User: The target is 4-carboxymuconolactone decarboxylase from Pseudomonadota.

Target sequence: MSNAKESKKKPGKAKTAKASTGAEAGKARRTEVMGEAFVERAMGSMDGFTRPLQEWLNEHAWGSTWLRDGLDLKTRSLCTCSMLAALGRSTELKGHVRGAINNGASVIEIREVLLHSAIYAGAPAASEAFRAAKEVLAELGVEMPE

Starting minibinder: MSKEPTILRRAAVENGYKITAILDLESKVAFVFYRDKNNKQLKSVMIEDPDFSEEKFERLYREKLREWRREVRR

Co-folded model of the target and the binder:
């Protein structure tokens, strides 16, 4: 509360097309979950065509349910991995497997979530999800289960 | 190609508790997240400073870190 006035030497904020407080909080949460390198790549590769999507993601995805504390970040990441596996979204899944590890998920928990998704999404989607996840886990150097 | 970071992050863990500070150098907005031993969010603080730099962020982080350590060591 008291430290909310860290900007005490400045007048009101400059008006911009920038995102609301929700977007700023969303970008920060995105960084907390996915890592600064991920966010810098996503935002650094923006142009006039893609900027609205990135701003929308920060505000309406990361600045919405990801800001809620009804699930811890690990659980929310595992849910996200399951949904992306079911949707066949391997590129997004790779980022969120990394995010799940960052949030304290074990390799076994990730395995079980992806395996469970096969019941509802079918084996081809699950096989693709396993391939993508193994790729990320290898990049991270984590121990694979026996 | 020279790629300057646009996001700065600092974090610490003590007695299972976690503090994470993140500065967006483009928006000049920082967030500090506090989490307990079960990774549950205890609070968050937003700080805006049009003049934020890495140096100012380090000072902010050290101040927040000192305050936080006093609380988690009780």
């Amino acid at each position: 509360m008291s430290n909310a006035k860290e900007s005490k030497k400045k007048p009101g904020k400059a008006k911009t097309a920038k995102a609301s407080t929700g977007a700023e909080a969303g970008k920060a949460r995105r960084t907390e979950v996915m890592g600064e390198a991920f966010v810098e790549r996503a935002m650094g590769s923006m142009d006039g065509f893609t900027r609205p999507l990135q701003e929308w993601l920060n505000e309406h995805a990361w600045g919405s349910t990801w800001l809620r504390d009804g699930l811890d970040l690990k659980t929310r990441s595992l849910c996200t991995c399951s949904m992306l596996a079911a949707l066949g979204r391997s590129t997004e899944l790779k980022g969120h497997v990394r995010g799940a590890i960052n949030n304290g998920a074990s390799v076994i928990e990730i395995r079980e979530v992806l395996l469970h998704s096969a019941i509802y999404a079918g084996a081809p989607a699950a096989s693709e999800a396993f391939r993508a996840a193994k790729e990320v886990l290898a990049e991270l150097g984590v121990e694979m289960p026996e | 190609m020279s790629k300057e970071p646009t996001i700065l992050r600092r974090a610490a863990v003590e007695n299972g508790y976690k503090i994470t500070a993140i500065l967006d150098l483009e928006s000049k907005v920082a967030f500090v997240f506090y989490r307990d031993k079960n990774n549950k969010q205890l609070k968050s603080v937003m700080i805006e400073d049009p003049d934020f730099s890495e140096e100012k962020f380090e000072r902010l982080y050290r101040e927040k870190l000192r305050e936080w350590r006093r609380e988690v060591r009780r």

Every structure and outcome here is a computer prediction, with nothing measured in a lab.

The first candidate swaps the binder's isoleucine 22 to valine, glutamine 41 to glutamate and methionine 46 to glutamate. What happens?

Advisor: Ile22 rests on target Thr31 and Glu32, Gln41 hydrogen-bonds to target Arg29, and Met46 grazes target Thr21. Computed binding goes up, making this the running best. In a shifted pose, Val22 meets target Ala28 and Thr31, while Glu41 and Glu46 form salt bridges with target Arg29 and Lys15. Charge pairing may help, but no swap can be credited individually.

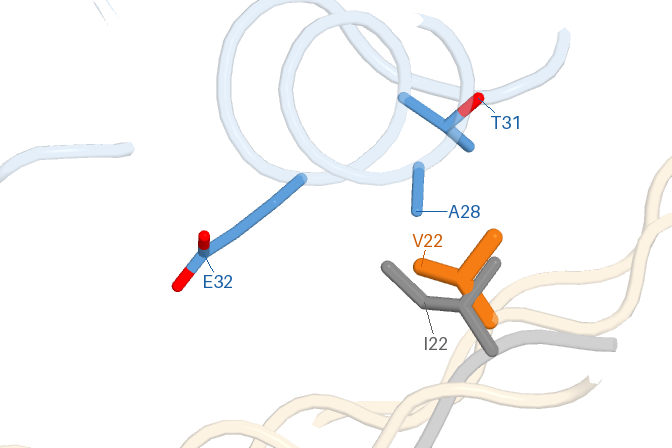
Isoleucine 22 to valine near target Ala28, Thr31 and Glu32, with the old side chain gray, the new one orange and target residues blue. Each close-up shows one of several predicted models, with close polar atoms joined by dashes; a bond that most other predictions lack is treated as absent in the text.

User: What about proline 5 to leucine, arginine 9 to tyrosine and valine 29 to tyrosine?

Advisor: Pro5 and Val29 only brush target Glu40 and Glu24. Arg9, on the first strand, hydrogen-bonds to the backbone of target Thr31 and Glu32. The result is a large predicted loss, with no reliable placement of the binder. Losing arginine's bonds is a plausible cause, though the other swaps may contribute.

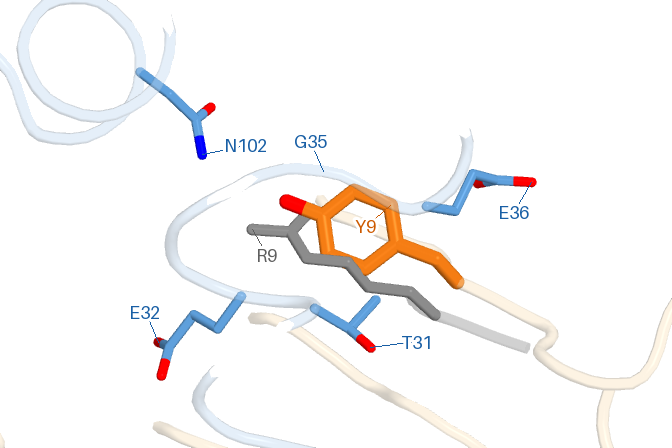
Arginine 9 to tyrosine near target Thr31, Glu32, Gly35 and Glu36.

User: And arginine 9 to methionine alone?

Advisor: Besides those backbone bonds, Arg9 lies against target Thr31, Gly35 and Glu36. Computed binding drops sharply, and no trustworthy pose emerges. Methionine is long and flexible too, so the missing ingredient is probably arginine's charged, hydrogen-bonding tip.

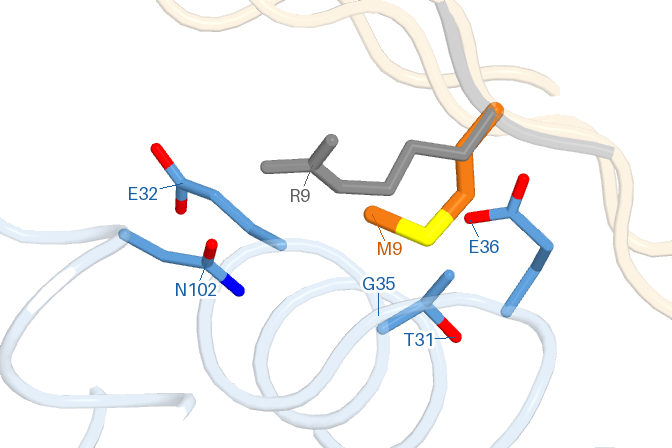
Arginine 9 to methionine, laid onto the earlier pose, near target Thr31, Glu32 and Glu36.

User: Phenylalanine 31 to glutamate, phenylalanine 33 to glutamine and glutamate 48 to lysine?

Advisor: On the third strand, Phe31 covers target Glu24, Ala25 and Ala28, and Phe33 covers target Ala28 and Glu32. Glu48 sits near the like-charged target Glu24. This is expected to hurt badly, and the binder's position becomes uncertain. Polar replacements probably spoil the nonpolar packing over the alanines, though the swaps cannot be separated.

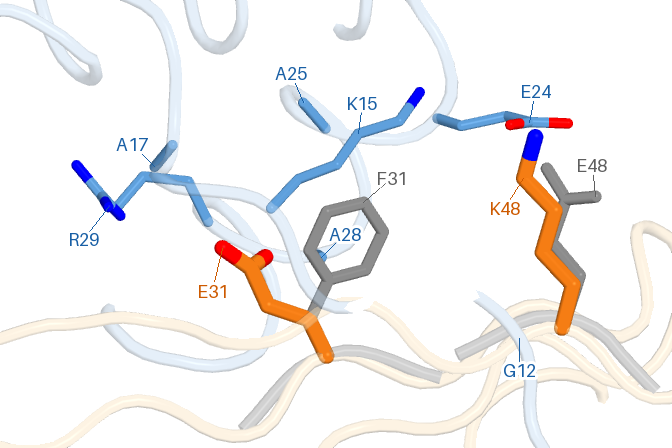
Glutamate 48 to lysine and phenylalanine 31 to glutamate, laid onto the earlier pose, near target Lys15, Glu24, Ala25 and Ala28.

User: How does lysine 64 to tyrosine fare?

Advisor: Lys64, in the binder's helix, has no lasting target contact. Computed binding is about the same, so the swap is not kept. The pose moves, but tyrosine finds no steady partner either, which likely explains the indifference.

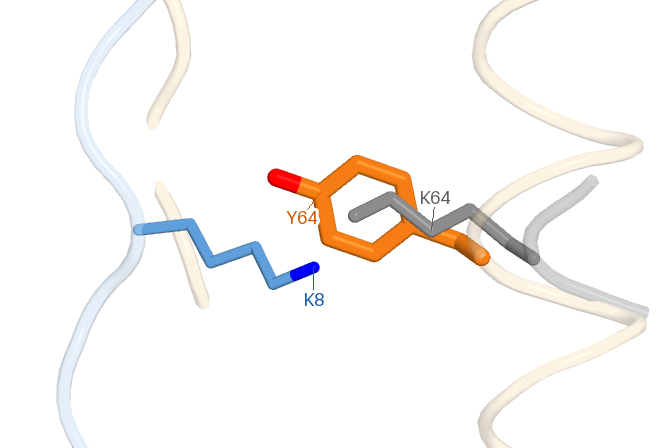
Lysine 64 to tyrosine near target Lys8.

User: Serine 27 to arginine?

Advisor: Ser27 sits in a loop against target Glu24. The predicted loss is large, with no dependable pose. Arginine might have paired with that glutamate, so the contacts do not explain this; its bulk may not fit.

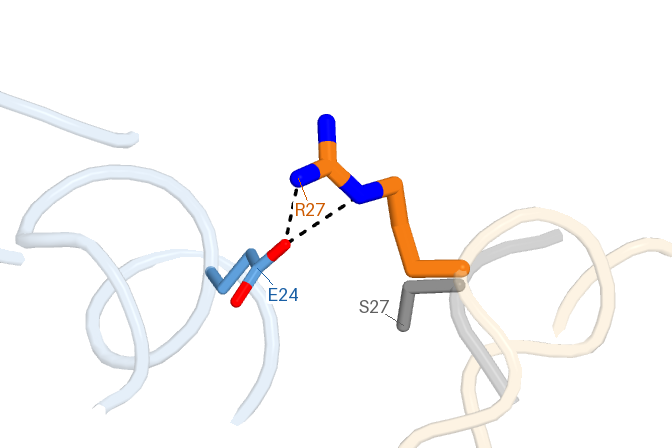
Serine 27 to arginine beside target Glu24.

User: What does arginine 35 to alanine do?

Advisor: Arg35, on the third strand, forms a salt bridge with target Glu32 and touches target Leu73, though it lies near the positive target Arg29. Computed binding falls steeply. Alanine makes no steady contact and the pose shifts, suggesting that the bridge and packing outweigh any repulsion.

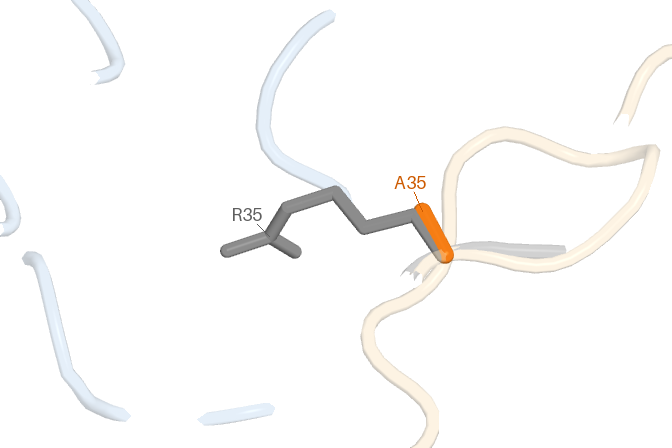
Arginine 35 to alanine, with the old binder laid onto the new pose and no target residue close enough to draw.

User: Valine 29 to isoleucine?

Advisor: Val29, on the third strand, has only glancing contact with target Glu24. This brings a predicted gain and becomes the running best. As the pose adjusts, Ile29 reaches target Ala19 and Ser20, Phe31 also meets that serine, and Glu46 hydrogen-bonds to the backbone of both while leaving target Glu24. The extra carbon seems to help the sheet engage this target loop.

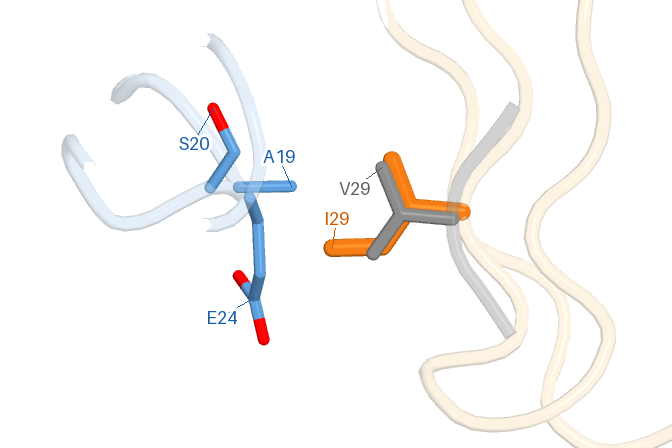
Valine 29 to isoleucine near target Ala19, Ser20 and Glu24.

User: With Ile29 in place, what about arginine 9 to methionine?

Advisor: Arg9 still bonds to the backbone of target Thr31 and Glu32. Again the predicted loss is large and the pose unresolved. The added loop contacts apparently cannot replace those hydrogen bonds.

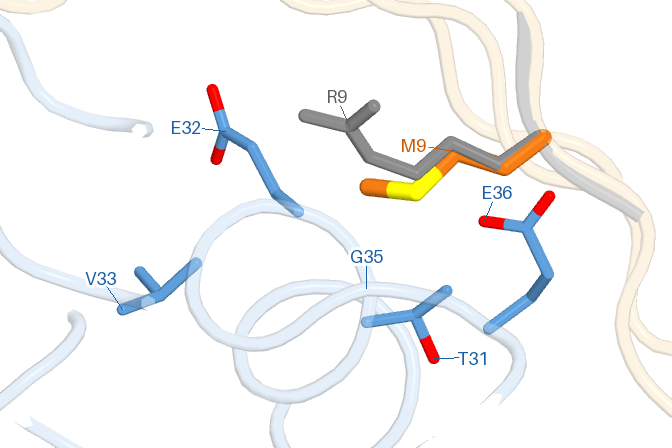
Arginine 9 to methionine, laid onto the earlier pose, near target Thr31, Glu32 and Glu36.

User: Lysine 40 to tyrosine?

Advisor: Lys40, in a loop, skims target Asp69 and Asp72. Computed binding holds roughly level, and the running best stands. Tyr40 lies against target Leu71 and Asp72, but Ile29 loses target Ser20 and Glu46 loses its bond to target Ala19, so the changes may cancel.

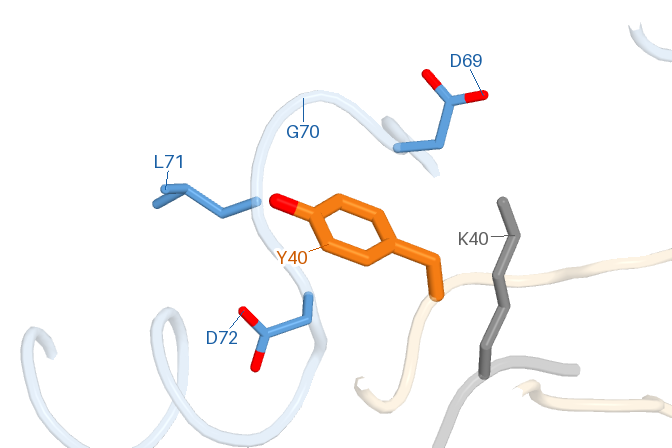
Lysine 40 to tyrosine near target Asp69, Leu71 and Asp72.

User: Serine 44 to threonine?

Advisor: Ser44, on the fourth strand, makes no consistent target contact. The prediction is essentially unchanged, and serine stays. The pose shifts, but Thr44 only grazes target Gly12, probably too lightly to matter.

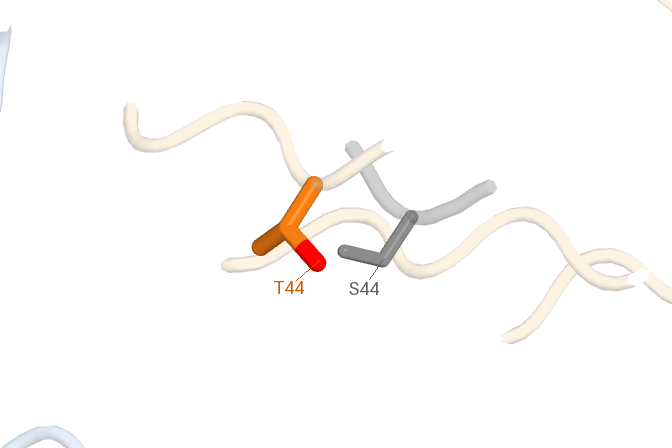
Serine 44 to threonine, with no target residue close enough to draw.

User: And glutamate 48 to valine?

Advisor: Glu48, on the same strand, lightly touches target Ala19. Computed binding goes down. Val48 makes a backbone hydrogen bond with target Lys5 in a shifted pose, where Arg9 gains a bond to target Asn102 but loses the one to the backbone of target Glu32. That disturbance may account for the decline.

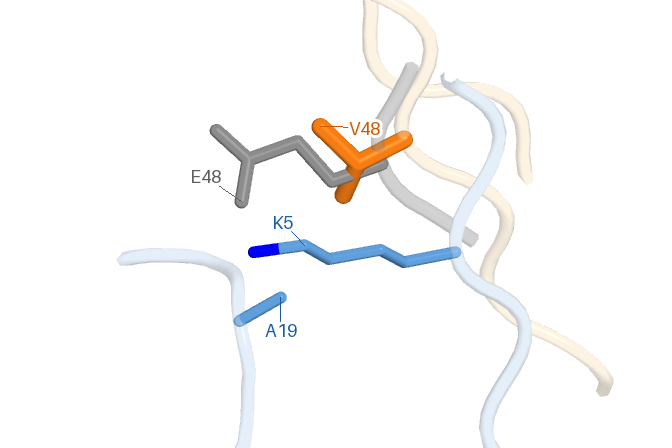
Glutamate 48 to valine near target Lys5 and Ala19.

User: Isoleucine 7 to leucine, valine 22 to isoleucine and phenylalanine 31 to valine?

Advisor: Ile7 nestles among target Lys27, Thr31, Glu36, Val39 and Glu40. Val22 touches target Ala28 and Thr31, and Phe31 spans target Ser20, Ala25 and Ala28. Together the swaps are expected to hurt greatly. Leu7 loses target Lys27, Ile22 adds target Glu32, and Val31 keeps only target Ala28. The pose shifts, and Arg9 lets go of target Thr31. Losing the ring's broad coverage is a likely factor, but it is not isolated.

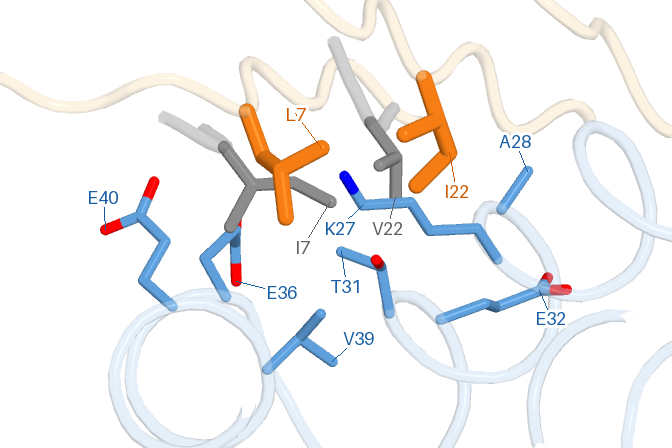
Isoleucine 7 to leucine and valine 22 to isoleucine near target Lys27, Ala28, Thr31, Glu32 and Val39.

User: Lysine 40 to arginine?

Advisor: Lys40 sits at the fringe of target Asp69 and Asp72. Computed binding scarcely moves, so lysine remains. Arg40 hydrogen-bonds to the backbone of target Asp69 and rests on target Asp72. As with tyrosine, extra contact at this edge seems to add little.

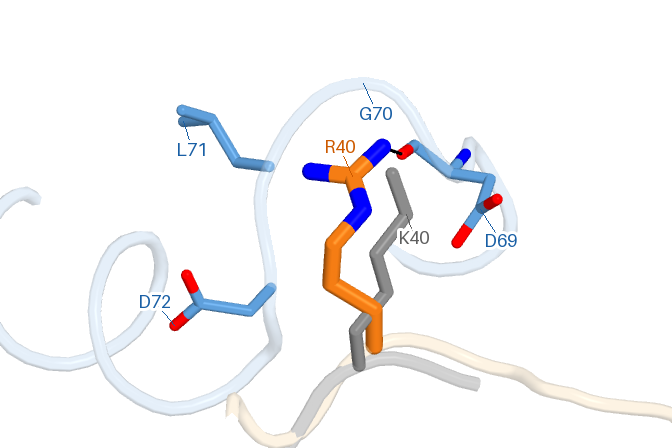
Lysine 40 to arginine near target Asp69 and Asp72.

User: Isoleucine 7 to tryptophan?

Advisor: Ile7, on the first strand, fills the space between target Thr31, Val39 and their neighbors, and its backbone bonds to target Glu40. The predicted loss is severe, leaving no convincing pose. Tryptophan is probably too bulky for that niche.

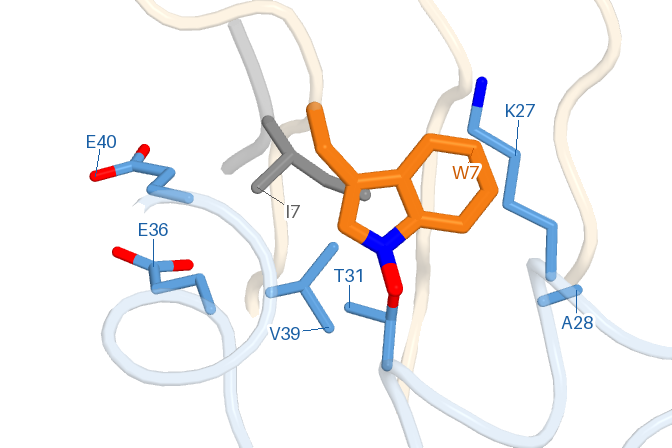
Isoleucine 7 to tryptophan near target Lys27, Thr31, Glu36, Val39 and Glu40.

User: Asparagine 39 to glycine?

Advisor: Asn39, in a loop, hydrogen-bonds to the backbone of target Asn103. Computed binding rises, giving a new running best. Gly39 bonds backbone to backbone with target Leu73, and Asn38 does so with target Lys74, although Glu41 loses its bridge to target Arg29. Glycine's flexibility probably lets the loop lie closer.

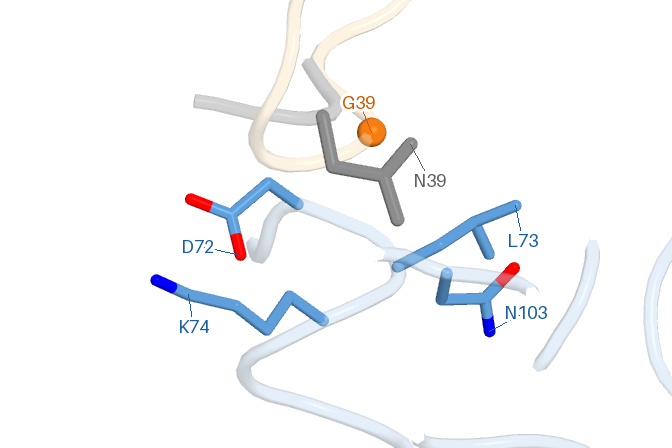
Asparagine 39 to glycine near target Asp72, Leu73, Lys74 and Asn103.

User: Which design is best overall, and what does this target want?

Advisor: The best carries Val22, Ile29, Gly39, Glu41 and Glu46, a large predicted gain over the start.

Final sequence: MSKEPTILRRAAVENGYKITAVLDLESKIAFVFYRDKNGKELKSVEIEDPDFSEEKFERLYREKLREWRREVRR

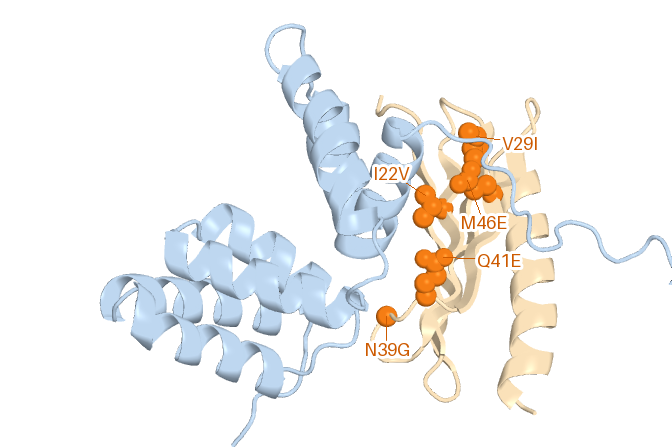
The final complex, with the target pale blue, the binder pale orange and side chains that differ from the start as orange spheres.

The predictions favor a binder sheet laid across the target helices between Glu24 and Glu40. Binder Arg9 bonds to the backbone of target Thr31 and Glu32, and binder Arg35 pairs with target Glu32. Replacing either alone brings a large predicted loss.

Around these, the predictions favor nonpolar side chains of fitting size: Ile7 by target Thr31 and Val39, and Ile29 on target Ala19 and Ser20. Phe31 and Phe33 appear worth keeping, and Val22, Glu41 and Glu46 appear useful, but their evidence comes only from combined swaps. Glycine at binder position 39 suits backbone pairing with target Leu73 and Lys74.

The predictions argue against tryptophan at binder position 7, arginine at 27 and valine at 48, while the swaps tried at 40, 44 and 64 make little difference.